Engineer: The target is a Cro/Cl family transcriptional regulator from Aeromonas: MKKHEVIGYFGNMARAMKAIGISRSLAVKWGEVIPAQHAVSFVIASNGELRLGLEDYPLLKEQDHSTQQAA

The starting design is an 85-residue minibinder: SDEEYERLGASLFELGGTDDETLARLDRLIEAHPAESEAVAKGFRRKLKRVMSVEEFFGDRGRRVLARFLAIKRKAQRLRAAAAQ

Folding the sequences together gives this model.
Amino acid sequence: MKKHEVIGYFGNMARAMKAIGISRSLAVKWGEVIPAQHAVSFVIASNGELRLGLEDYPLLKEQDHSTQQAA
Amino acid sequence: SDEEYERLGASLFELGGTDDETLARLDRLIEAHPAESEAVAKGFRRKLKRVMSVEEFFGDRGRRVLARFLAIKRKAQRLRAAAAQ
Repeated sequence: MKKHEVIGYFGNMARAMKAIGISRSLAVKWGEVIPAQHAVSFVIASNGELRLGLEDYPLLKEQDHSTQQAA
Repeated sequence: SDEEYERLGASLFELGGTDDETLARLDRLIEAHPAESEAVAKGFRRKLKRVMSVEEFFGDRGRRVLARFLAIKRKAQRLRAAAAQ
């Protein structure tokens, strides 16, 4: 999920940050790719119109390799 | 109060069972409480984010849960709007 996609949906970053209940000042340090935890929040706040964008989080794609864990 | 219904929505995770059973309980709960349906969904959402990791949300299980929750959230919005008429 890219910052410009979030801005496109919510209108501006201030409105986007209010929608997920996070301080606007935290977004100043973000790069173009939204932190993964906040991407989840934006998907929920947009009612699914914003997508997670798995291609932007290659380290999280380990779920596609069907790795089993001992519980 | 809204806080009571938020707690009720969150409590569905404490009943045990599969993801599908938990989401089915949420769906029935918002139908039973149309005026409070958004508060119920909000409480469920908060708990969901605490019990599921970021990695799980990006996996197959998490994407399925999220998709179904979003459908129920949209339904909750419609139910509340209808109850306000």

Where do they meet?

Analyst: On a largely helical, hydrophobic patch. Binder helix 4 sets Val54, Phe57 and Phe58 against a target surface that includes Ala36, Val40, Leu52 and Tyr57. Binder helices 3 and 5 meet target Ile44, and helix 5 also hydrogen-bonds to target Asn47. Structures and outcomes alike are computed: a predicted interface, not an assay, decides each verdict. Each trial is compared with the template, the best design so far.

Engineer: Does the K49G swap improve predicted binding?

Analyst: No, it is a large regression. Binder Lys49, on helix 3, hydrogen-bonds to target Ser41 and rests against Ile44. Glycine has no side chain for either job and tends to loosen helices, which may explain why the variant cannot be reliably placed on the target.

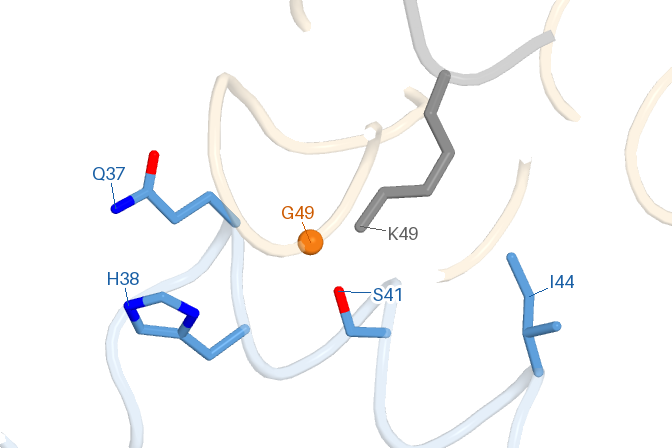
K49G laid onto the earlier pose, with the old side chain gray, the new residue orange, and target Gln37, His38, Ser41 and Ile44 blue. Each close-up shows one of several predicted models, with close polar atoms joined by dashes; a bond that most other predictions lack is treated as absent in the text.

Engineer: True or false: V54L with R74N is predicted to bind less tightly than the template.

Analyst: True, far less tightly, with no dependable binding arrangement. Binder Val54 lies against target Ala36 and Gln37, while binder Arg74 hydrogen-bonds to the backbone of target Asn47. Leucine may crowd the first spot, or asparagine may fall short of the second.

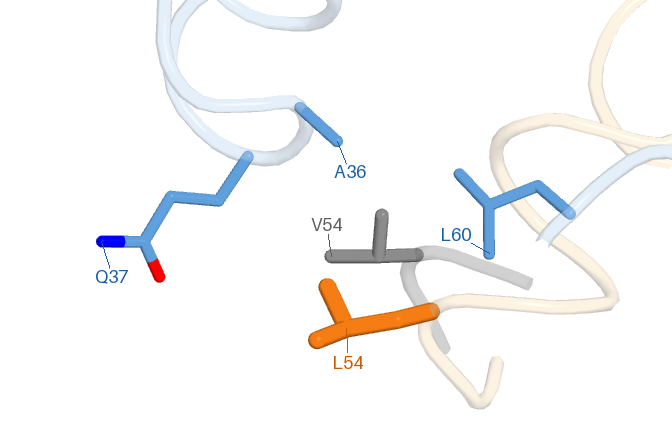
V54L laid onto the earlier pose, beside target Ala36, Gln37 and Leu60.

Engineer: Is Q77M expected to outperform the template?

Analyst: No, it underperforms badly, and its placement is uncertain. Binder Gln77, on helix 5, only grazes target Asn47. Methionine gives up a polar amide there, but so faint a contact hardly explains the size of the loss.

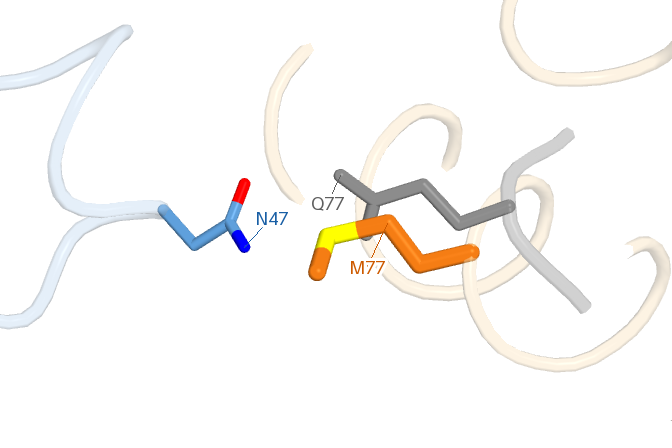
Q77M beside target Asn47.

Engineer: How does R45Q look for binding?

Analyst: Promising: predicted binding improves, and this becomes the template. Both arginine and glutamine lean on target Ile44 from helix 3, while binder Arg63 gains contact with target Leu52. A shorter, uncharged side chain may let the binder settle better on this nonpolar surface.

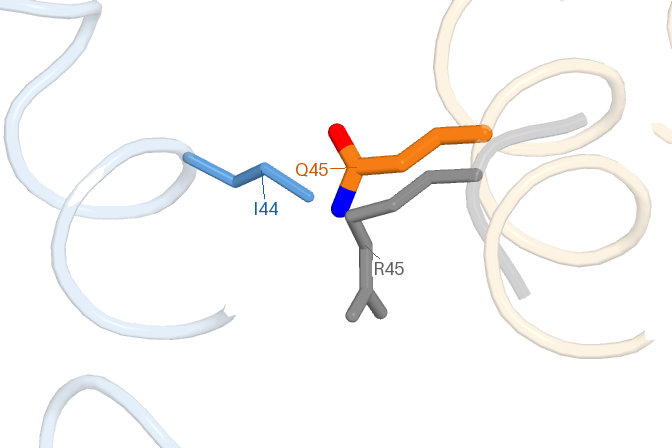
R45Q beside target Ile44.

Engineer: Does Q77K represent an improvement?

Analyst: No, predicted binding falls sharply. In the current template, binder Gln77 hydrogen-bonds to target Asn47; with lysine, no clear bound arrangement emerges. Glutamine can both donate and accept hydrogen bonds, and its amide may offer a fit that neither lysine nor methionine reproduces.

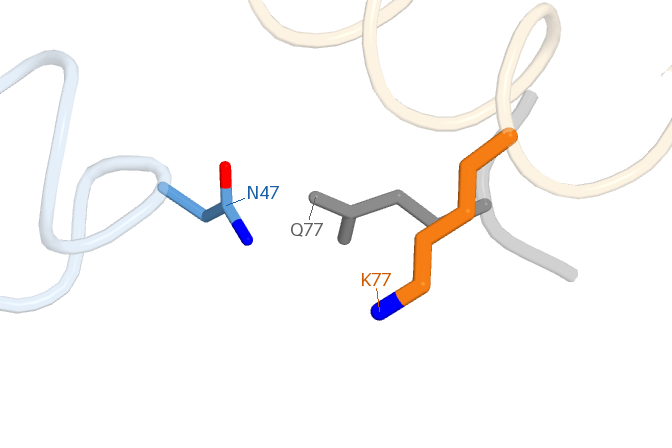
Q77K beside target Asn47.

Engineer: True or false: F58V with L66I weakens modelled binding.

Analyst: True, greatly, and the complex becomes uncertain. Binder Phe58 spans target Ala36, Val40, Leu52, Leu54, Tyr57 and Leu60, a surface valine is probably too small to cover. Binder Leu66 meets target Val43 and Ile44, however, and its altered branching could also be responsible.

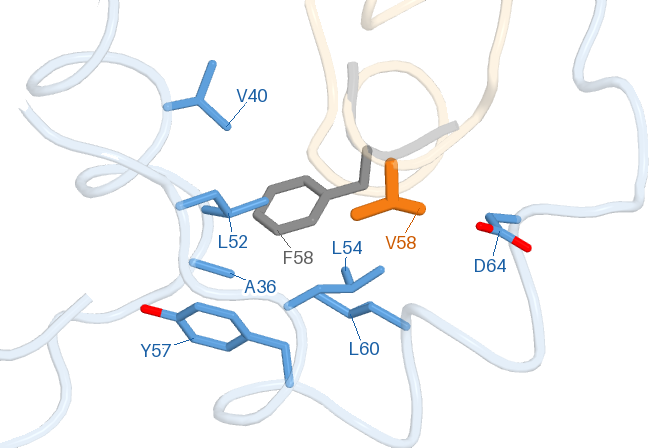
F58V among target Ala36, Val40, Leu52, Leu54, Tyr57 and Leu60.

Engineer: Does L70F with K73R outperform the template?

Analyst: No, it is predicted to underperform by far, with no settled position. Binder Leu70 sits against target Ile44 and Asn47, and binder Lys73 hydrogen-bonds to that asparagine and the Ile44 backbone. Both replacements are bulkier, so either might overcrowd this corner.

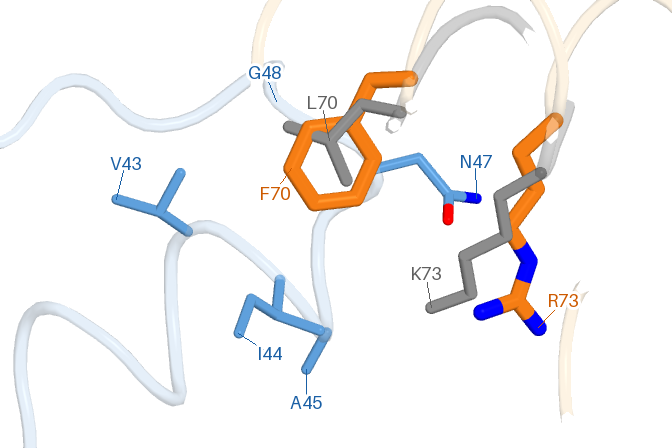
L70F and K73R beside target Val43, Ile44, Ala45, Asn47 and Gly48.

Engineer: How does Q45F with F58S look?

Analyst: Poor; computed binding deteriorates severely, leaving no trustworthy arrangement. Binder Gln45, against target Ile44, becomes a large ring, while binder Phe58 becomes small and polar. Uncovering the hydrophobic patch beneath Phe58 is a plausible cause, though the swaps are not tested separately.

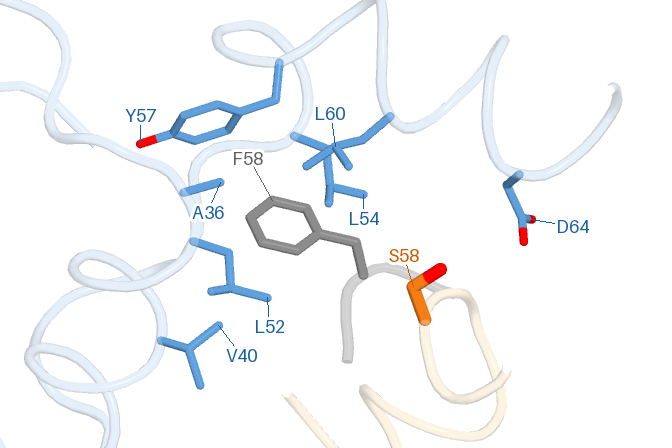
F58S laid onto the earlier pose, among target Ala36, Val40, Leu52, Leu54, Tyr57 and Leu60.

Engineer: Is K49L with L70V an improvement?

Analyst: Yes, predicted binding improves, and both swaps join R45Q in the template. Binder Lys49 rests on target Ile44, whereas leucine lightly brushes Val40, Ser41 and Ile44. Binder Val70 keeps leucine's contacts with target Ile44 and Asn47.

Binder Phe69 and Lys73 now press against target Ile44, although binder Phe58 loses target Val40 and binder Arg74 loses its backbone hydrogen bond to target Asn47. The smaller valine may let helix 5 sit closer, but neither swap can be credited alone.

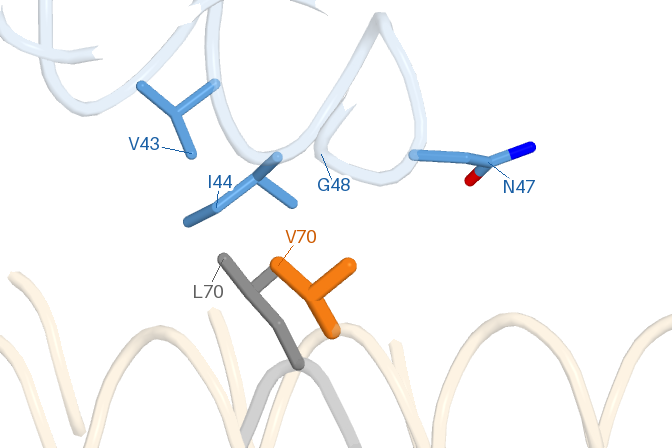
L70V beside target Val43, Ile44, Asn47 and Gly48.

Engineer: True or false: L66V is expected to bind less tightly.

Analyst: True, by a wide margin. Binder Leu66 nestles against target Val43, Ile44 and Leu52. Valine only skims the first two, and binder Gln77 loses its hydrogen bond to target Asn47. Valine seems too short to fill this space.

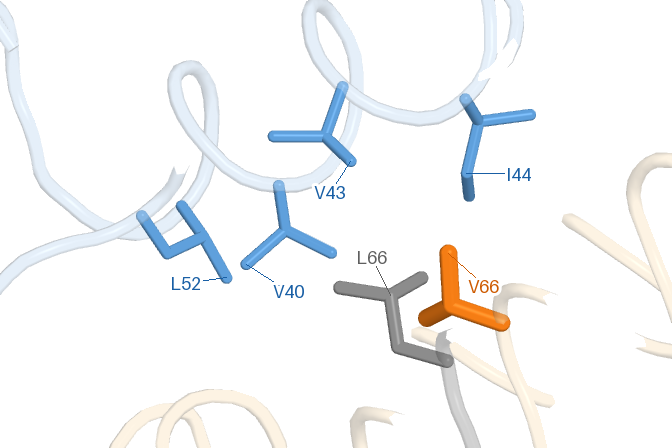
L66V among target Val40, Val43, Ile44 and Leu52.

Engineer: Does L66I alone outperform the template?

Analyst: No, it greatly underperforms in the prediction. Leucine's close packing gives way to glancing contact with target Val40, Val43, Ile44 and Leu52, and binder Gln77 again loses its hydrogen bond. Isoleucine matches leucine in size but, like valine, branches next to the backbone, so shape appears to matter here.

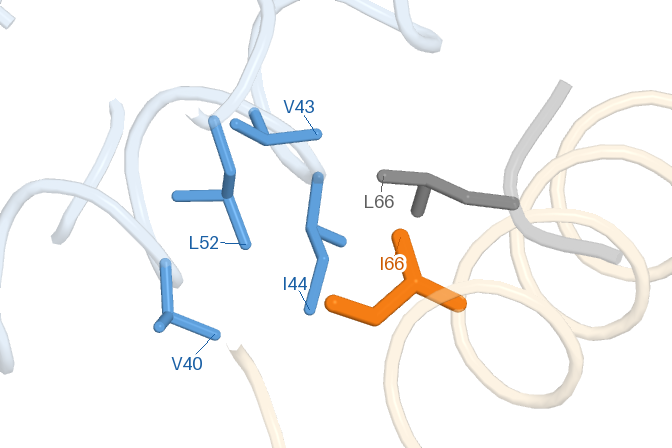
L66I among target Val40, Val43, Ile44 and Leu52.

Engineer: How does K73S look for binding?

Analyst: Poor; predicted binding drops steeply. Binder Lys73 lies along target Ile44 and hydrogen-bonds to its backbone and to Asn47. Serine scarcely reaches Ile44 and makes neither bond. Binder Leu49 and Leu66 gain contact with target Val40, but that apparently cannot replace lysine's long chain and polar tip.

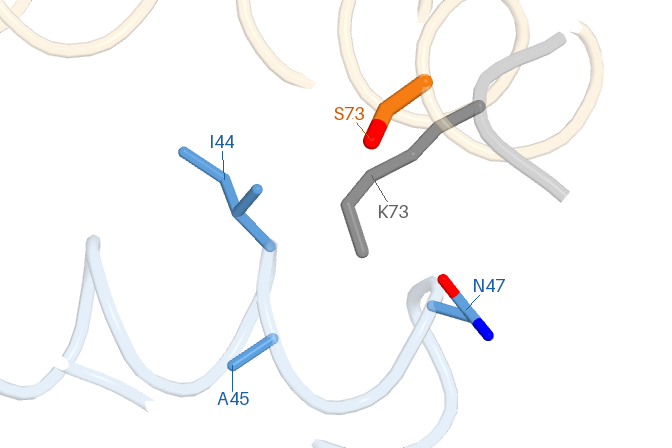
K73S beside target Ile44, Ala45 and Asn47.

Engineer: Does V70I with Q77K improve binding?

Analyst: No, the prediction is a large regression with an ill-defined complex. Binder Val70 gains bulk where it meets target Ile44 and Asn47, and binder Gln77 gives up the amide bonded to that asparagine. Q77K alone is damaging in an earlier template, so it may suffice here; isoleucine's effect remains unknown.

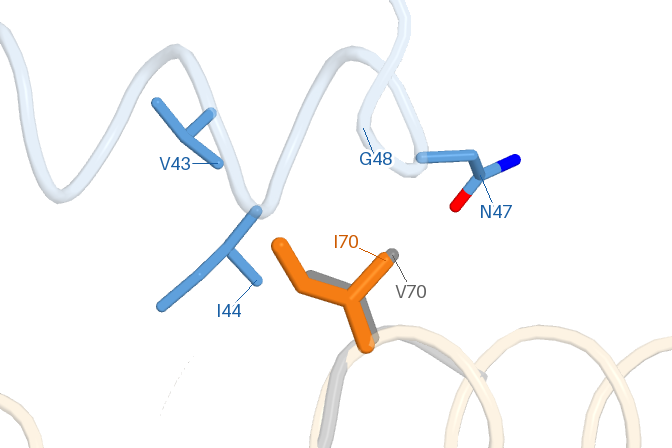
V70I laid onto the earlier pose, beside target Val43, Ile44, Asn47 and Gly48.

Engineer: True or false: E55I loosens predicted binding.

Analyst: True, drastically, and the binder's position is unresolved. In this template, binder Glu55 on helix 4 lies against target Asp64. Removing one of two neighbouring acids might seem helpful, so the contacts do not explain this result.

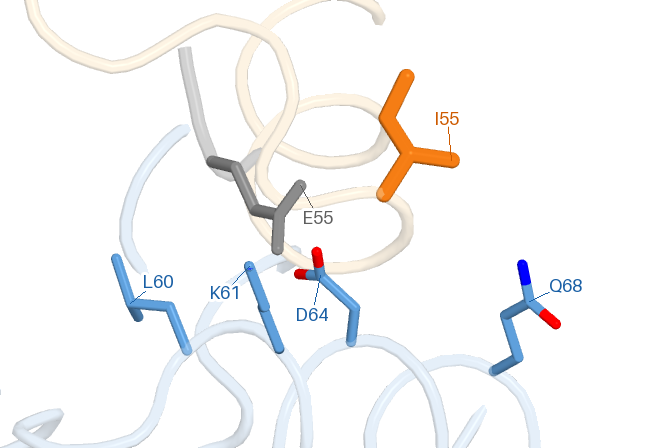
E55I laid onto the earlier pose, near target Leu60, Lys61, Asp64 and Gln68.

Engineer: Does G59S outperform the template?

Analyst: Yes, it is predicted to bind better, and the swap is carried forward. Binder Gly59, in the loop between helices 4 and 5, has no consistent target contact, and serine just grazes target Asp64. That contact explains little; serine may instead restrain the loop.

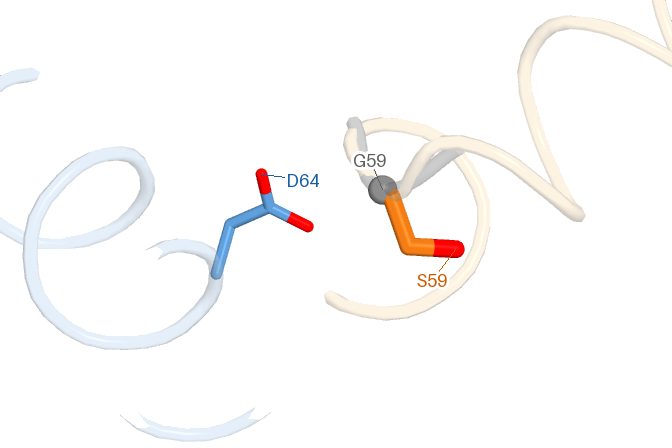
G59S near target Asp64, with the old binder laid onto the new pose.

Engineer: How does F57A with R63F look?

Analyst: Poor; modelled binding is far weaker, with no reliable placement. Binder Phe57 covers target Val40, and binder Arg63 lies across target Leu52 and Leu54. Alanine removes most of the first side chain, and a rigid ring may not follow arginine's flexible path. Either could account for the loss.

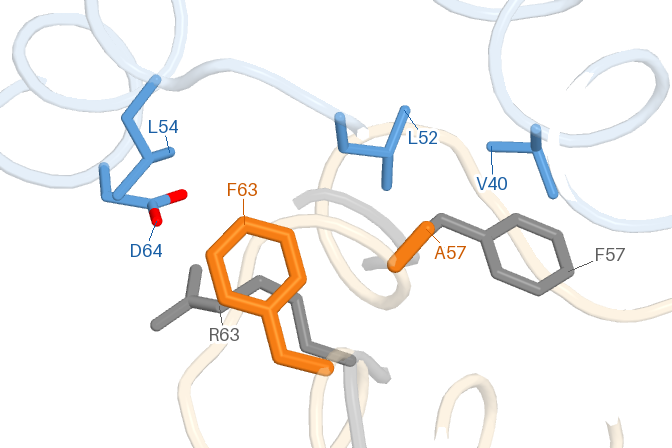
F57A and R63F with target Val40, Leu52, Leu54 and Asp64.

Engineer: Is E55D with D60Q an improvement?

Analyst: No; predicted binding is about the same, so the template stays. Binder Glu55 now rests on target Leu60, and aspartate keeps that contact. Binder Asp60 sits near the like-charged target Asp64, whereas glutamine makes no lasting contact. Either that repulsion matters little or the swaps offset each other.

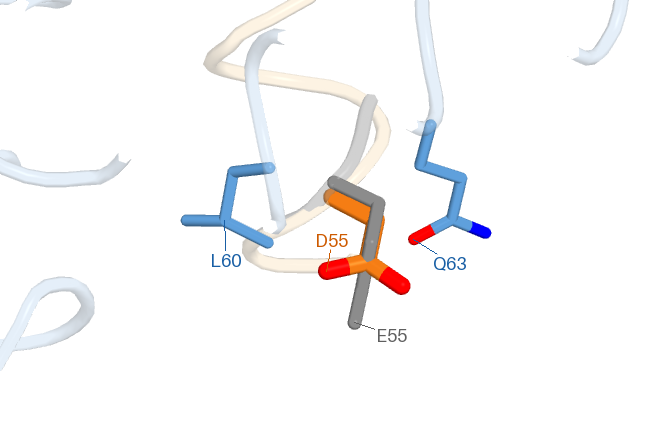
E55D beside target Leu60 and Gln63.

Engineer: Which design ranks best overall?

Analyst: The one carrying R45Q, K49L, G59S and L70V. It has a confidently modelled interface and is predicted to bind far better than the start: SDEEYERLGASLFELGGTDDETLARLDRLIEAHPAESEAVAKGFQRKLLRVMSVEEFFSDRGRRVLARFVAIKRKAQRLRAAAAQ

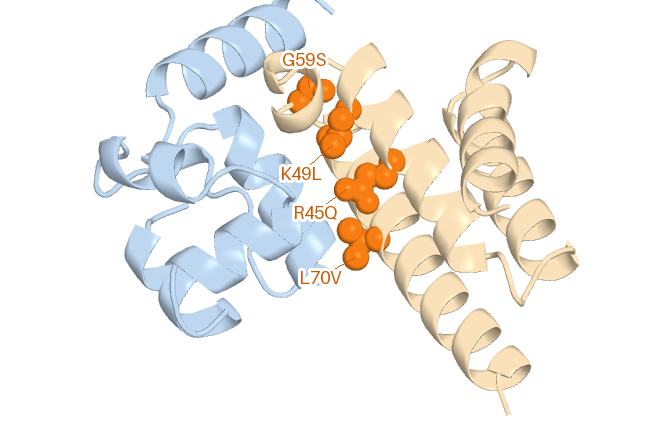
The final complex, with the target pale blue, the binder pale orange, and side chains that differ from the start as orange spheres.

Engineer: What does this target want from a binder?

Analyst: The predictions favor closely fitted hydrophobic packing with hydrogen bonds at its edge. On binder helix 4, that means Val54 against target Ala36 and Gln37, Phe57 over target Val40, and Phe58 across the patch around target Leu52, Leu54 and Tyr57, although the evidence for all three comes from paired swaps.

On binder helix 5, single swaps support leucine at 66 against target Val43, Ile44 and Leu52, a long lysine at 73 reaching target Ile44 and Asn47, and glutamine at 77 bonding to Asn47. The predictions also favor binder glutamine at 45, serine at 59, and leucine at 49 together with valine at 70. Position 55 appears to accept either acidic residue.

In the binder, they argue against glycine at 49, isoleucine at 55, valine or isoleucine at 66, serine at 73, and methionine or lysine at 77. More tentatively, they discourage shrinking the aromatic side chains at 57 and 58 or adding bulk at 70 and 73.